Designing a minibinder against Photobacterium HslJ

The starting design is a 64-residue minibinder that lays a helix and a strand against the heat shock protein HslJ from Photobacterium. All structures here are computed, and so is every judgment of whether a mutation strengthens, weakens or preserves binding.

Target: MKKHLLTAMGTALLLSACAGTGGNTTADTSADLTQYEWELSKIDNQAVTIPSRGAVPTLGFENNTMAHGHSGCNRYFGSAELKDGQFRIEKMGMTMMACPDDAMKLERVMSDTLSQWSKAEVKGNTLTLSNNQHTLTFTATQPM

Starting binder: SPEIERVLNQMDPKILEAIKKLFPGMEVLSAKLVEYGGKIYFVIIVRVKNGEILIVVPYTKKNQ

Here is the predicted structure of the unmutated complex.
């Protein structure tokens, strides 16, 4: 009657399964975000045109807690917040120079999206930030 | 300047550190709280290697 060795092994397998509370989803998302510098590639599924006197908008992180980058015209920085798959930059500061209209429009979309809560999703080398007004798509670049 | 220090002490230290990393060696020439459009901002002028830069940071009132 003592041929329940498979049952004991099955119990051990269940213990192994219980040990897999999986990666903390918040920690995994944070690690994925902070591994790379991100370059904006699309707004609302439309490819971004580089402004004539601007730069490719970027998003990067320092110490997992400070976001920074280029908005298309000015540099920006602030406190990175990630909560329940939502991302924003709190207390977002910026430099204040004037640029041509196309760069200023790009800056406004970047700053408005980043300063509000947006849904953050990372798939491979692609980050999307989306809210009720815009979906921003970023492509990962190599970290410095 | 005691006035500049008093204004900057109201800023989140992490934000001030980020500004310092953006502009290594900067000197703060002016720091003021300014109301515009019903909101309050830090308005900061810093000297860097190539001149002066204007920086604006939202003032966030602590929990009420």
């Amino acid at each position: 009657m003592k041929k329940h060795l498979l049952t004991a092994m099955g119990t051990a397998l269940l213990l192994s399964a219980c040990a897999g509370t999986g990666g903390n989803t918040t920690a995994d998302t944070s690690a994925d975000l902070t591994q790379y510098e991100w370059e904006l590639s699309k707004i609302d599924n439309q490819a971004v045109t580089i402004p004539s006197r601007g730069a490719v908008p970027t998003l990067g992180f320092e110490n997992n807690t400070m976001a920074h980058g280029h908005s298309g015209c000015n540099r920006y920085f602030g406190s990175a917040e990630l909560k329940d798959g939502q991302f924003r930059i709190e207390k977002m500061g910026m430099t204040m120079m004037a640029c041509p209209d196309d760069a200023m429009k790009l800056e406004r979309v970047m700053s408005d999206t980043l300063s509000q809560w947006s849904k953050a999703e990372v798939k491979g080398n692609t980050l999307t930030l989306s809210n009720n007004q815009h979906t921003l798509t970023f492509t990962a670049t190599q970290p410095m | 300047s005691p006035e500049i220090e008093r204004v900057l002490n109201q800023m989140d230290p992490k934000i001030l550190e980020a500004i310092k990393k953006l502009f290594p060696g900067m000197e703060v020439l002016s720091a003021k709280l300014v109301e515009y459009g019903g909101k309050i901002y830090f308005v900061i002028i810093v000297r860097v290697k190539n001149g002066e830069i204007l920086i604006v940071v939202p003032y966030t009132k602590k929990n009420q």

The binder's second helix covers target M66 and F77, with salt bridges from binder D12 to target K91 and binder K21 to target E62. Its third strand pairs with the target backbone at M94 and M96. Below, residues belong to the binder unless labeled as the target's. Each step mutates the running best, initially the starting design.

Step 1 is K21Q+V56A+V57M. K21 pairs with target E62, while V56 and V57 rest on target M96 and F77. Bearing these substitutions, the binder is predicted to bind less strongly. All three keep their partners, but neutral Q21 cannot form the salt bridge, and F23 and P58 lose target T95 and M92. Any of these losses could contribute.

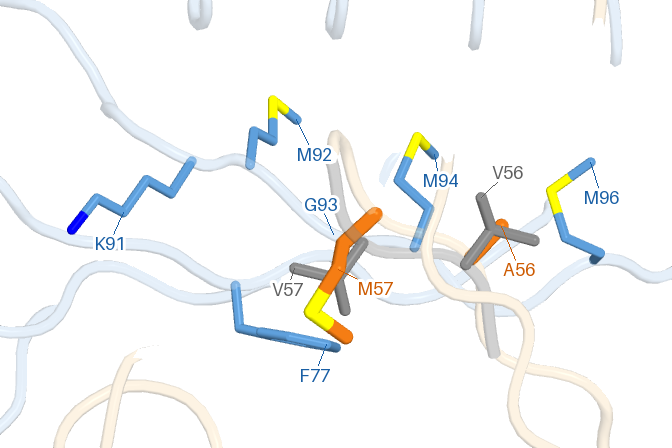
V56A and V57M near target F77, M94 and M96, with old side chains gray, new ones orange and target residues blue. These views use one predicted model apiece and draw its polar contacts as dashes; only those that persist from model to model count as bonds in the text.

Step 2 is L54K+P58V. L54 lies against target M96 and shares a backbone hydrogen bond with it; P58 touches target K91 and M92. If you make these mutations, predicted binding drops sharply. No reliable pose emerges, so a charge beside methionine and the loss of proline's rigidity are only possible causes.

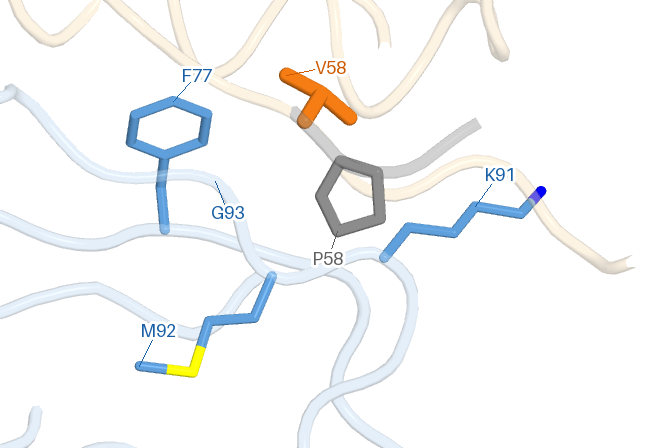
P58V, overlaid on the earlier design's pose, near target K91 and M92.

Step 3 is E17D, at a helix position with no lasting target contact. Following this mutation, the binder is expected to bind about as tightly as the running best. D17 also stays clear of the target, which probably explains the indifference. It is not kept.

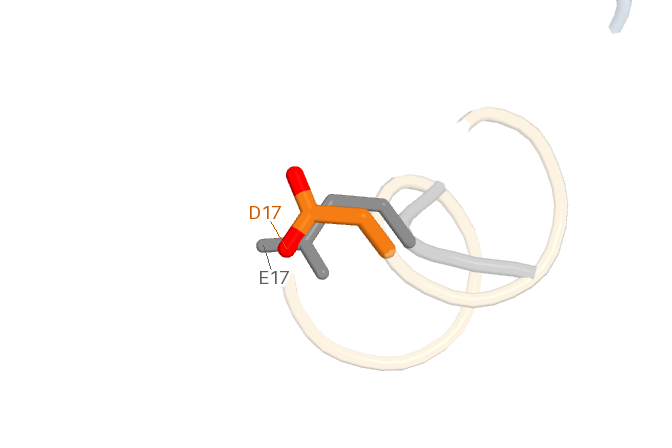
E17D, with no target residue close enough to draw.

Step 4 is K14E+I15M. Both old residues touch target M66, and I15 also meets target F77 and G78. Bearing this pair, the binder is predicted to bind more strongly and becomes the running best. E14 only grazes target T65 and M66, while M15 keeps isoleucine's partners. Flexible methionine may fit this patch better, though the charge reversal could also contribute.

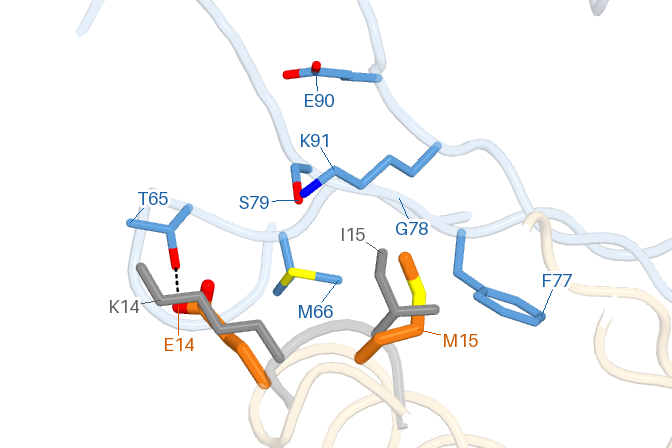
K14E and I15M beside target T65, M66, F77 and G78.

Step 5 is M15T+P58W. M15 spans target M66, F77 and G78, and P58 sits by target K91 and M92. If you make both changes, computed binding falls steeply. T15 and W58 each touch only target F77, and the strand slips a residue, so I55 and V57 now hydrogen-bond to target M96 and M94. Bulky tryptophan may force that shift, while threonine leaves the helix patch underfilled.

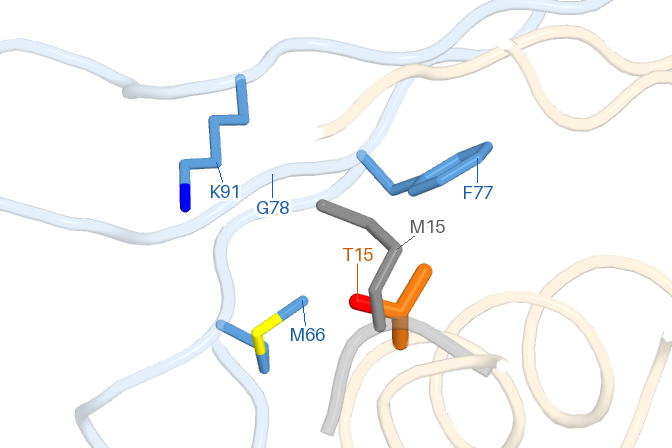
M15T near target M66, F77 and G78.

Step 6 is A18Q+L22F, where A18 touches target M66 and L22 touches target F77. Following these mutations, the binder should bind about as tightly as before in the model, and neither is kept. Q18 adds target H68 and F77, and F22 extends to target H68, R75 and Y76. The wider coverage brings no evident benefit.

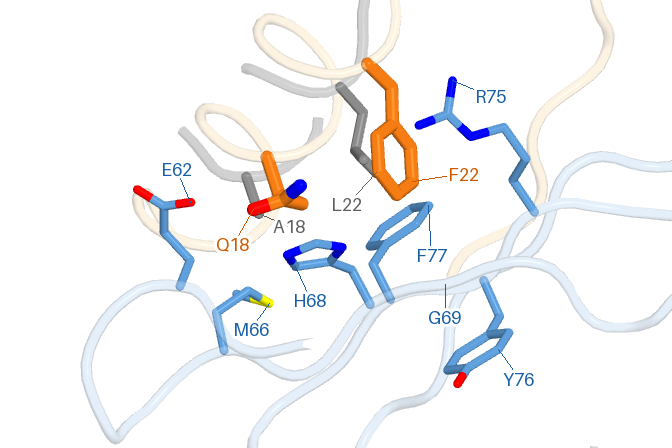
A18Q and L22F among target M66, H68, R75 and F77.

Step 7 is E17D+Y36K+T60S. Only T60 has a steady partner, target K91. Bearing all three, the binder is predicted to bind more strongly, and they are carried forward. S60 merely brushes target K91, and the other two remain off the interface. The contacts do not explain the gain, although E17D made little difference alone.

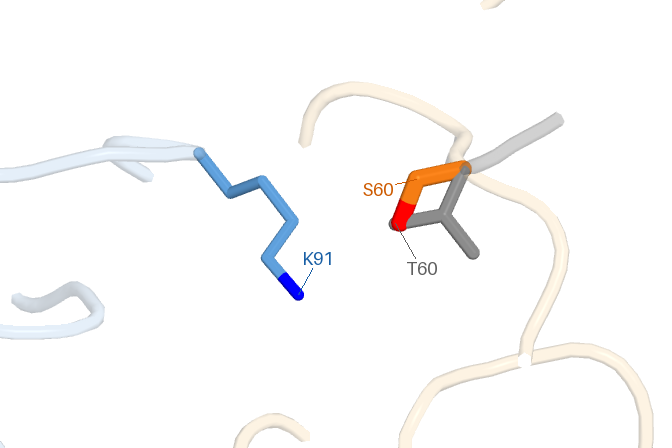
T60S next to target K91.

Step 8 is I19L+V57I, both at positions against target F77. If you make this pair, predicted binding stays roughly put, and the running best stands. Both still meet that ring, and I57 also reaches target G93. Similar hydrophobic side chains appear interchangeable here.

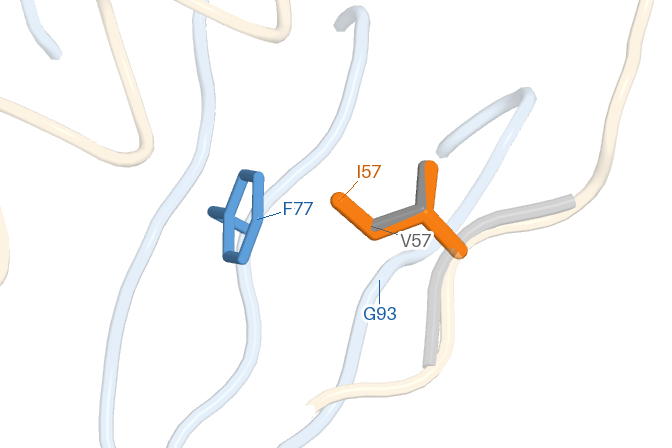
V57I beside target F77 and G93.

Step 9 is I19T+L54M+I55T. I19 and I55 touch target F77, and L54 covers target M96. Following these mutations, the binder is expected to bind about as tightly, so they are set aside. T19 nearly loses target F77, T55 retains it, and M54 preserves leucine's contacts; D17 comes near the like-charged target E62. These positions seem tolerant, perhaps because other residues still cover the ring.

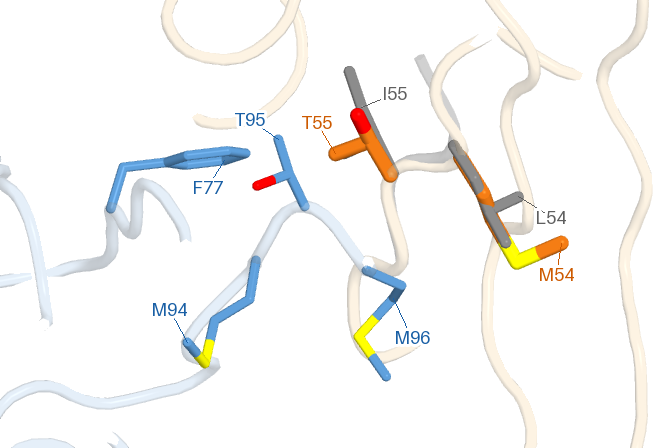
L54M and I55T near target F77, T95 and M96.

Step 10 is E14N, at a residue lightly touching target T65 and M66. Bearing this substitution, the binder has essentially unchanged predicted affinity, and E14 stays. N14 just skims target M66, suggesting that a negative charge is not essential here.

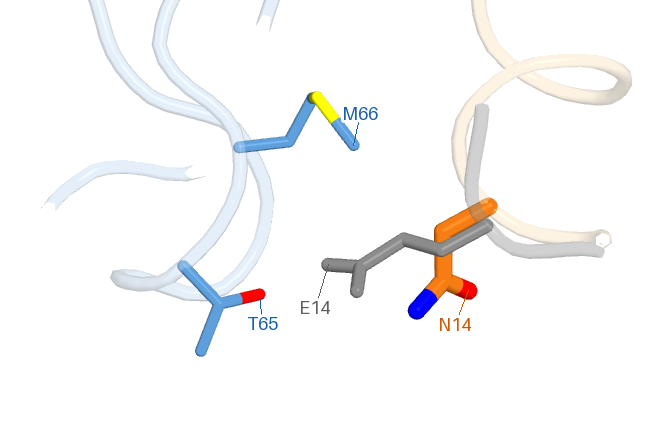
E14N near target T65 and M66.

Step 11 is M15I, restoring the original residue where methionine now touches target M66, F77, G78 and K91. If you make this reversion, predicted binding goes down. I15 keeps only target F77 and G78, and A18 loses target M66 and F77. This isolates a benefit of methionine, plausibly its longer, unbranched reach.

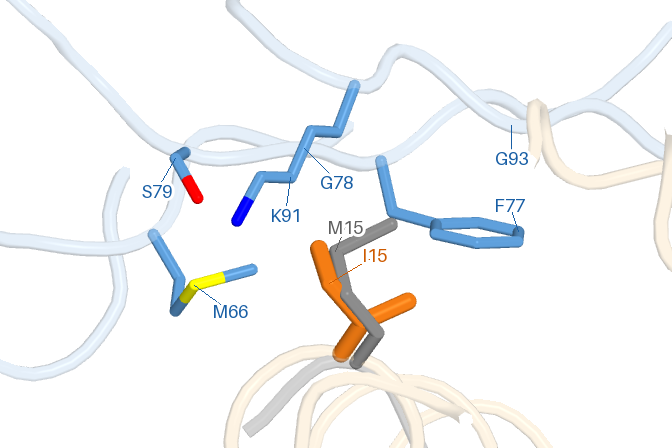
M15I among target M66, F77, G78 and K91.

Step 12 is F23H+V56E. F23 touches target T95, while V56 hydrogen-bonds to the target M94 backbone and rests against target M96. Following these mutations, the binder is predicted to bind far less tightly. H23 has little contact with target T95, whereas E56 retains valine's contacts. A charge against methionine is a likely cost, but the polar ring at 23 may share responsibility.

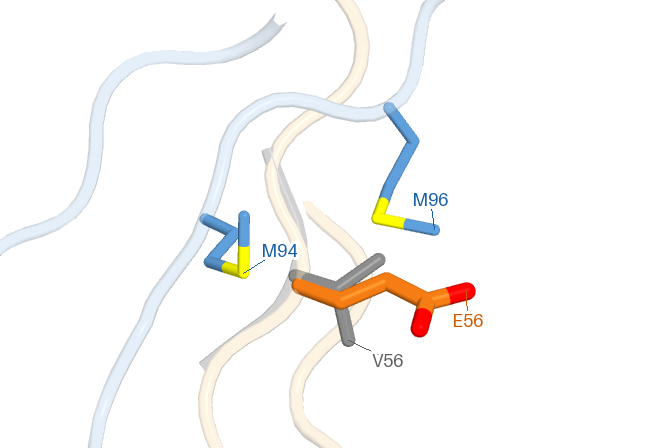
V56E beside target M94 and M96.

Step 13 is M15V+S60E. M15 reaches from target M66 to K91, and S60 grazes that lysine. Bearing these substitutions, the binder is predicted to bind much less strongly. V15 retains only target F77, and A18 loses its contacts. E60 gains a salt bridge to target K91 but approaches target E90, so repulsion may compound the lost packing.

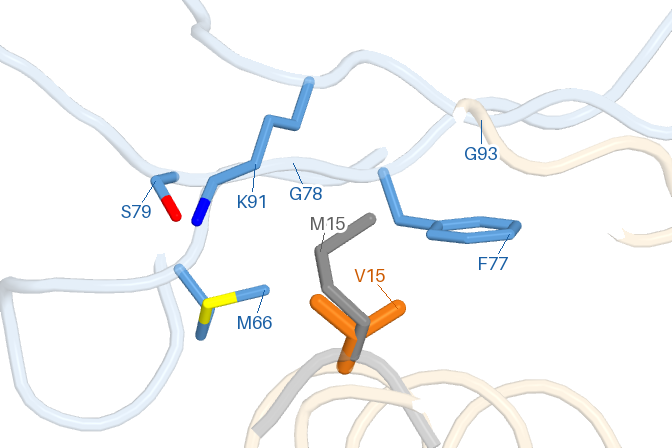
M15V near target M66, F77, G78 and K91.

Step 14 is A18L, where alanine touches target M66 and F77. If you make this mutation, predicted binding goes up, giving a new running best. L18 adds target E62 and H68, while L22 gains target H68 and F23 gains target R75. Leucine probably fills spare room with nonpolar surface, outweighing the loss of the D12 salt bridge and of the M15 and V57 contacts with target G78 and F77, respectively.

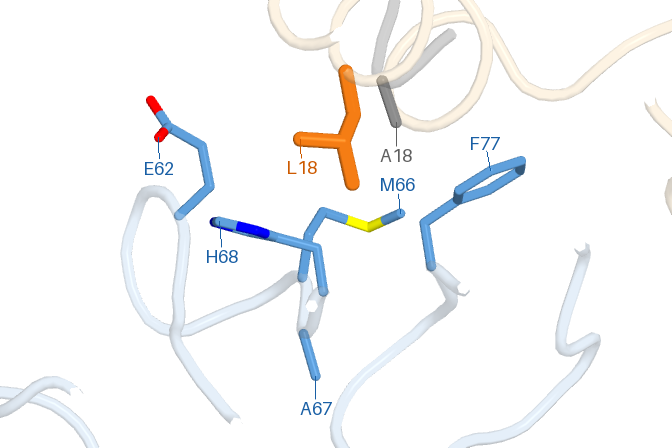
A18L among target E62, M66, H68 and F77.

Step 15 is L54I, at the strand position paired with target M96. Following this mutation, the binder is expected to bind about as tightly, and leucine stays. I54 keeps both the backbone bond and the side-chain contact, which apparently suffices even though I53 loses target T95.

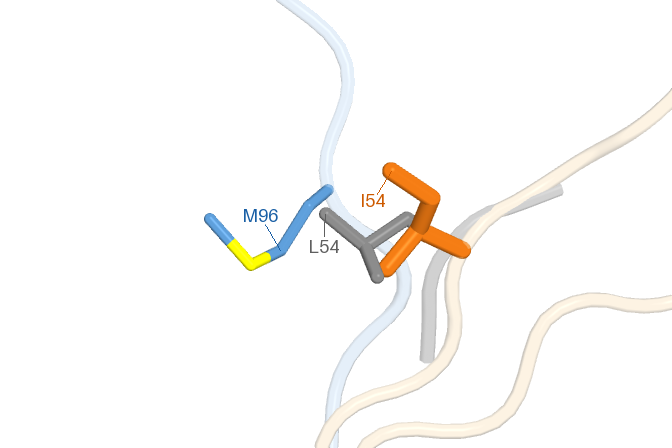
L54I against target M96.

Step 16 repeats M15V+S60E, now with L18 present. M15 touches target M66 and F77, and S60 touches target K91. Bearing this pair, the binder is predicted to bind less strongly. V15 loses target M66, while E60 bridges to target K91 with no close approach to target E90. The salt bridge seemingly cannot make up for the shorter side chain at 15.

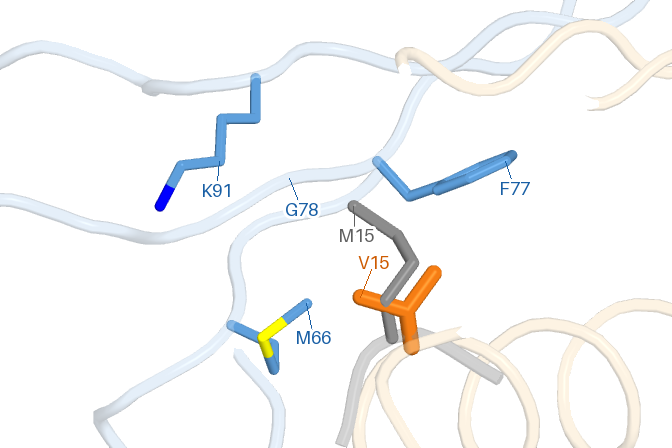
M15V beside target M66 and F77.

Step 17 is E14H+K21L+L54M. E14 now hydrogen-bonds to target T65 and touches target M66, K21 pairs with target E62, and L54 covers target M96. If you make these changes, computed binding goes down. H14 leaves the interface, L21 touches target E62 without a salt bridge, and L18 and I53 lose target H68 and T95. M54 keeps its contacts and was tolerated in step 9, making the helix mutations likelier causes.

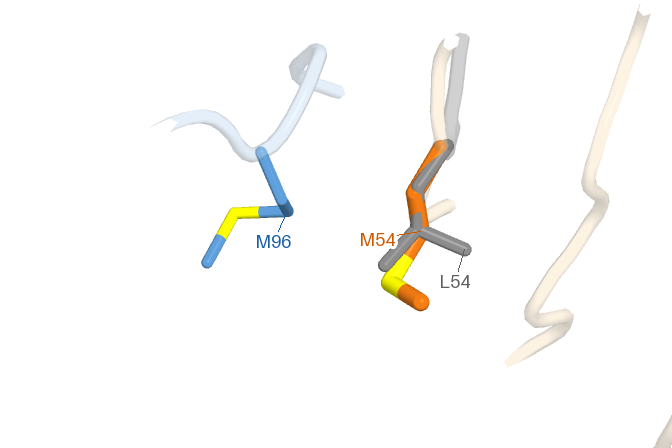
L54M against target M96.

Step 18 is I53V, at a residue touching target T95. Following this mutation, the binder is predicted to bind about as tightly as the running best, and it is not kept. V53 still reaches target T95, so the extra carbon seems dispensable.

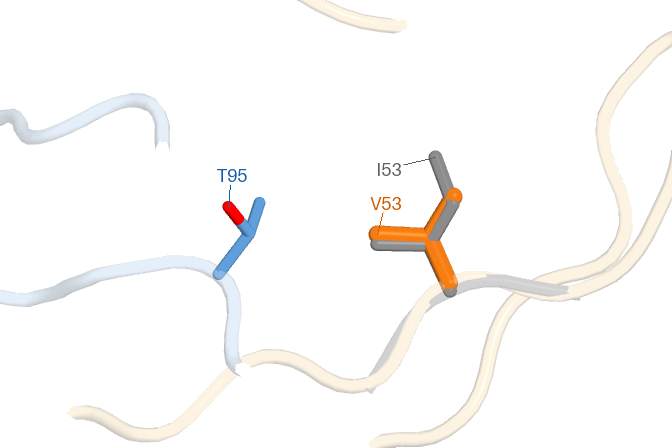
I53V next to target T95.

The best design overall comes from step 14 and carries K14E+I15M+E17D+A18L+Y36K+T60S. It is predicted to bind far more strongly than the starting design, with a confidently modelled interface.

Final binder: SPEIERVLNQMDPEMLDLIKKLFPGMEVLSAKLVEKGGKIYFVIIVRVKNGEILIVVPYSKKNQ

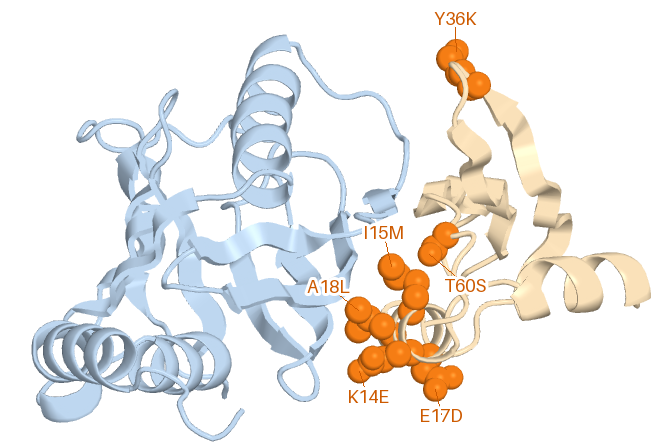
The final complex, with the target pale blue, the binder pale orange and side chains that differ from the start as orange spheres.

For this target, the predictions favor hydrophobic coverage of its M66 and F77, especially by methionine at binder position 15 and leucine at 18. Every variant with a shorter, branched replacement for M15 fares worse. L22 and F23 extend the interface toward target H68, R75 and T95. Positions 14, 19, 53, 55 and 57 tolerate some variation.

The predictions also favor keeping the strand in register, with nonpolar residues at 54 and 56 bonded to the backbone of target M96 and M94. Leucine, isoleucine and methionine all serve at 54. On less direct evidence, since these changes came with others, they favor keeping K21 opposite target E62, retaining F23 and P58, and avoiding charges at 54 and 56 or glutamate at 60.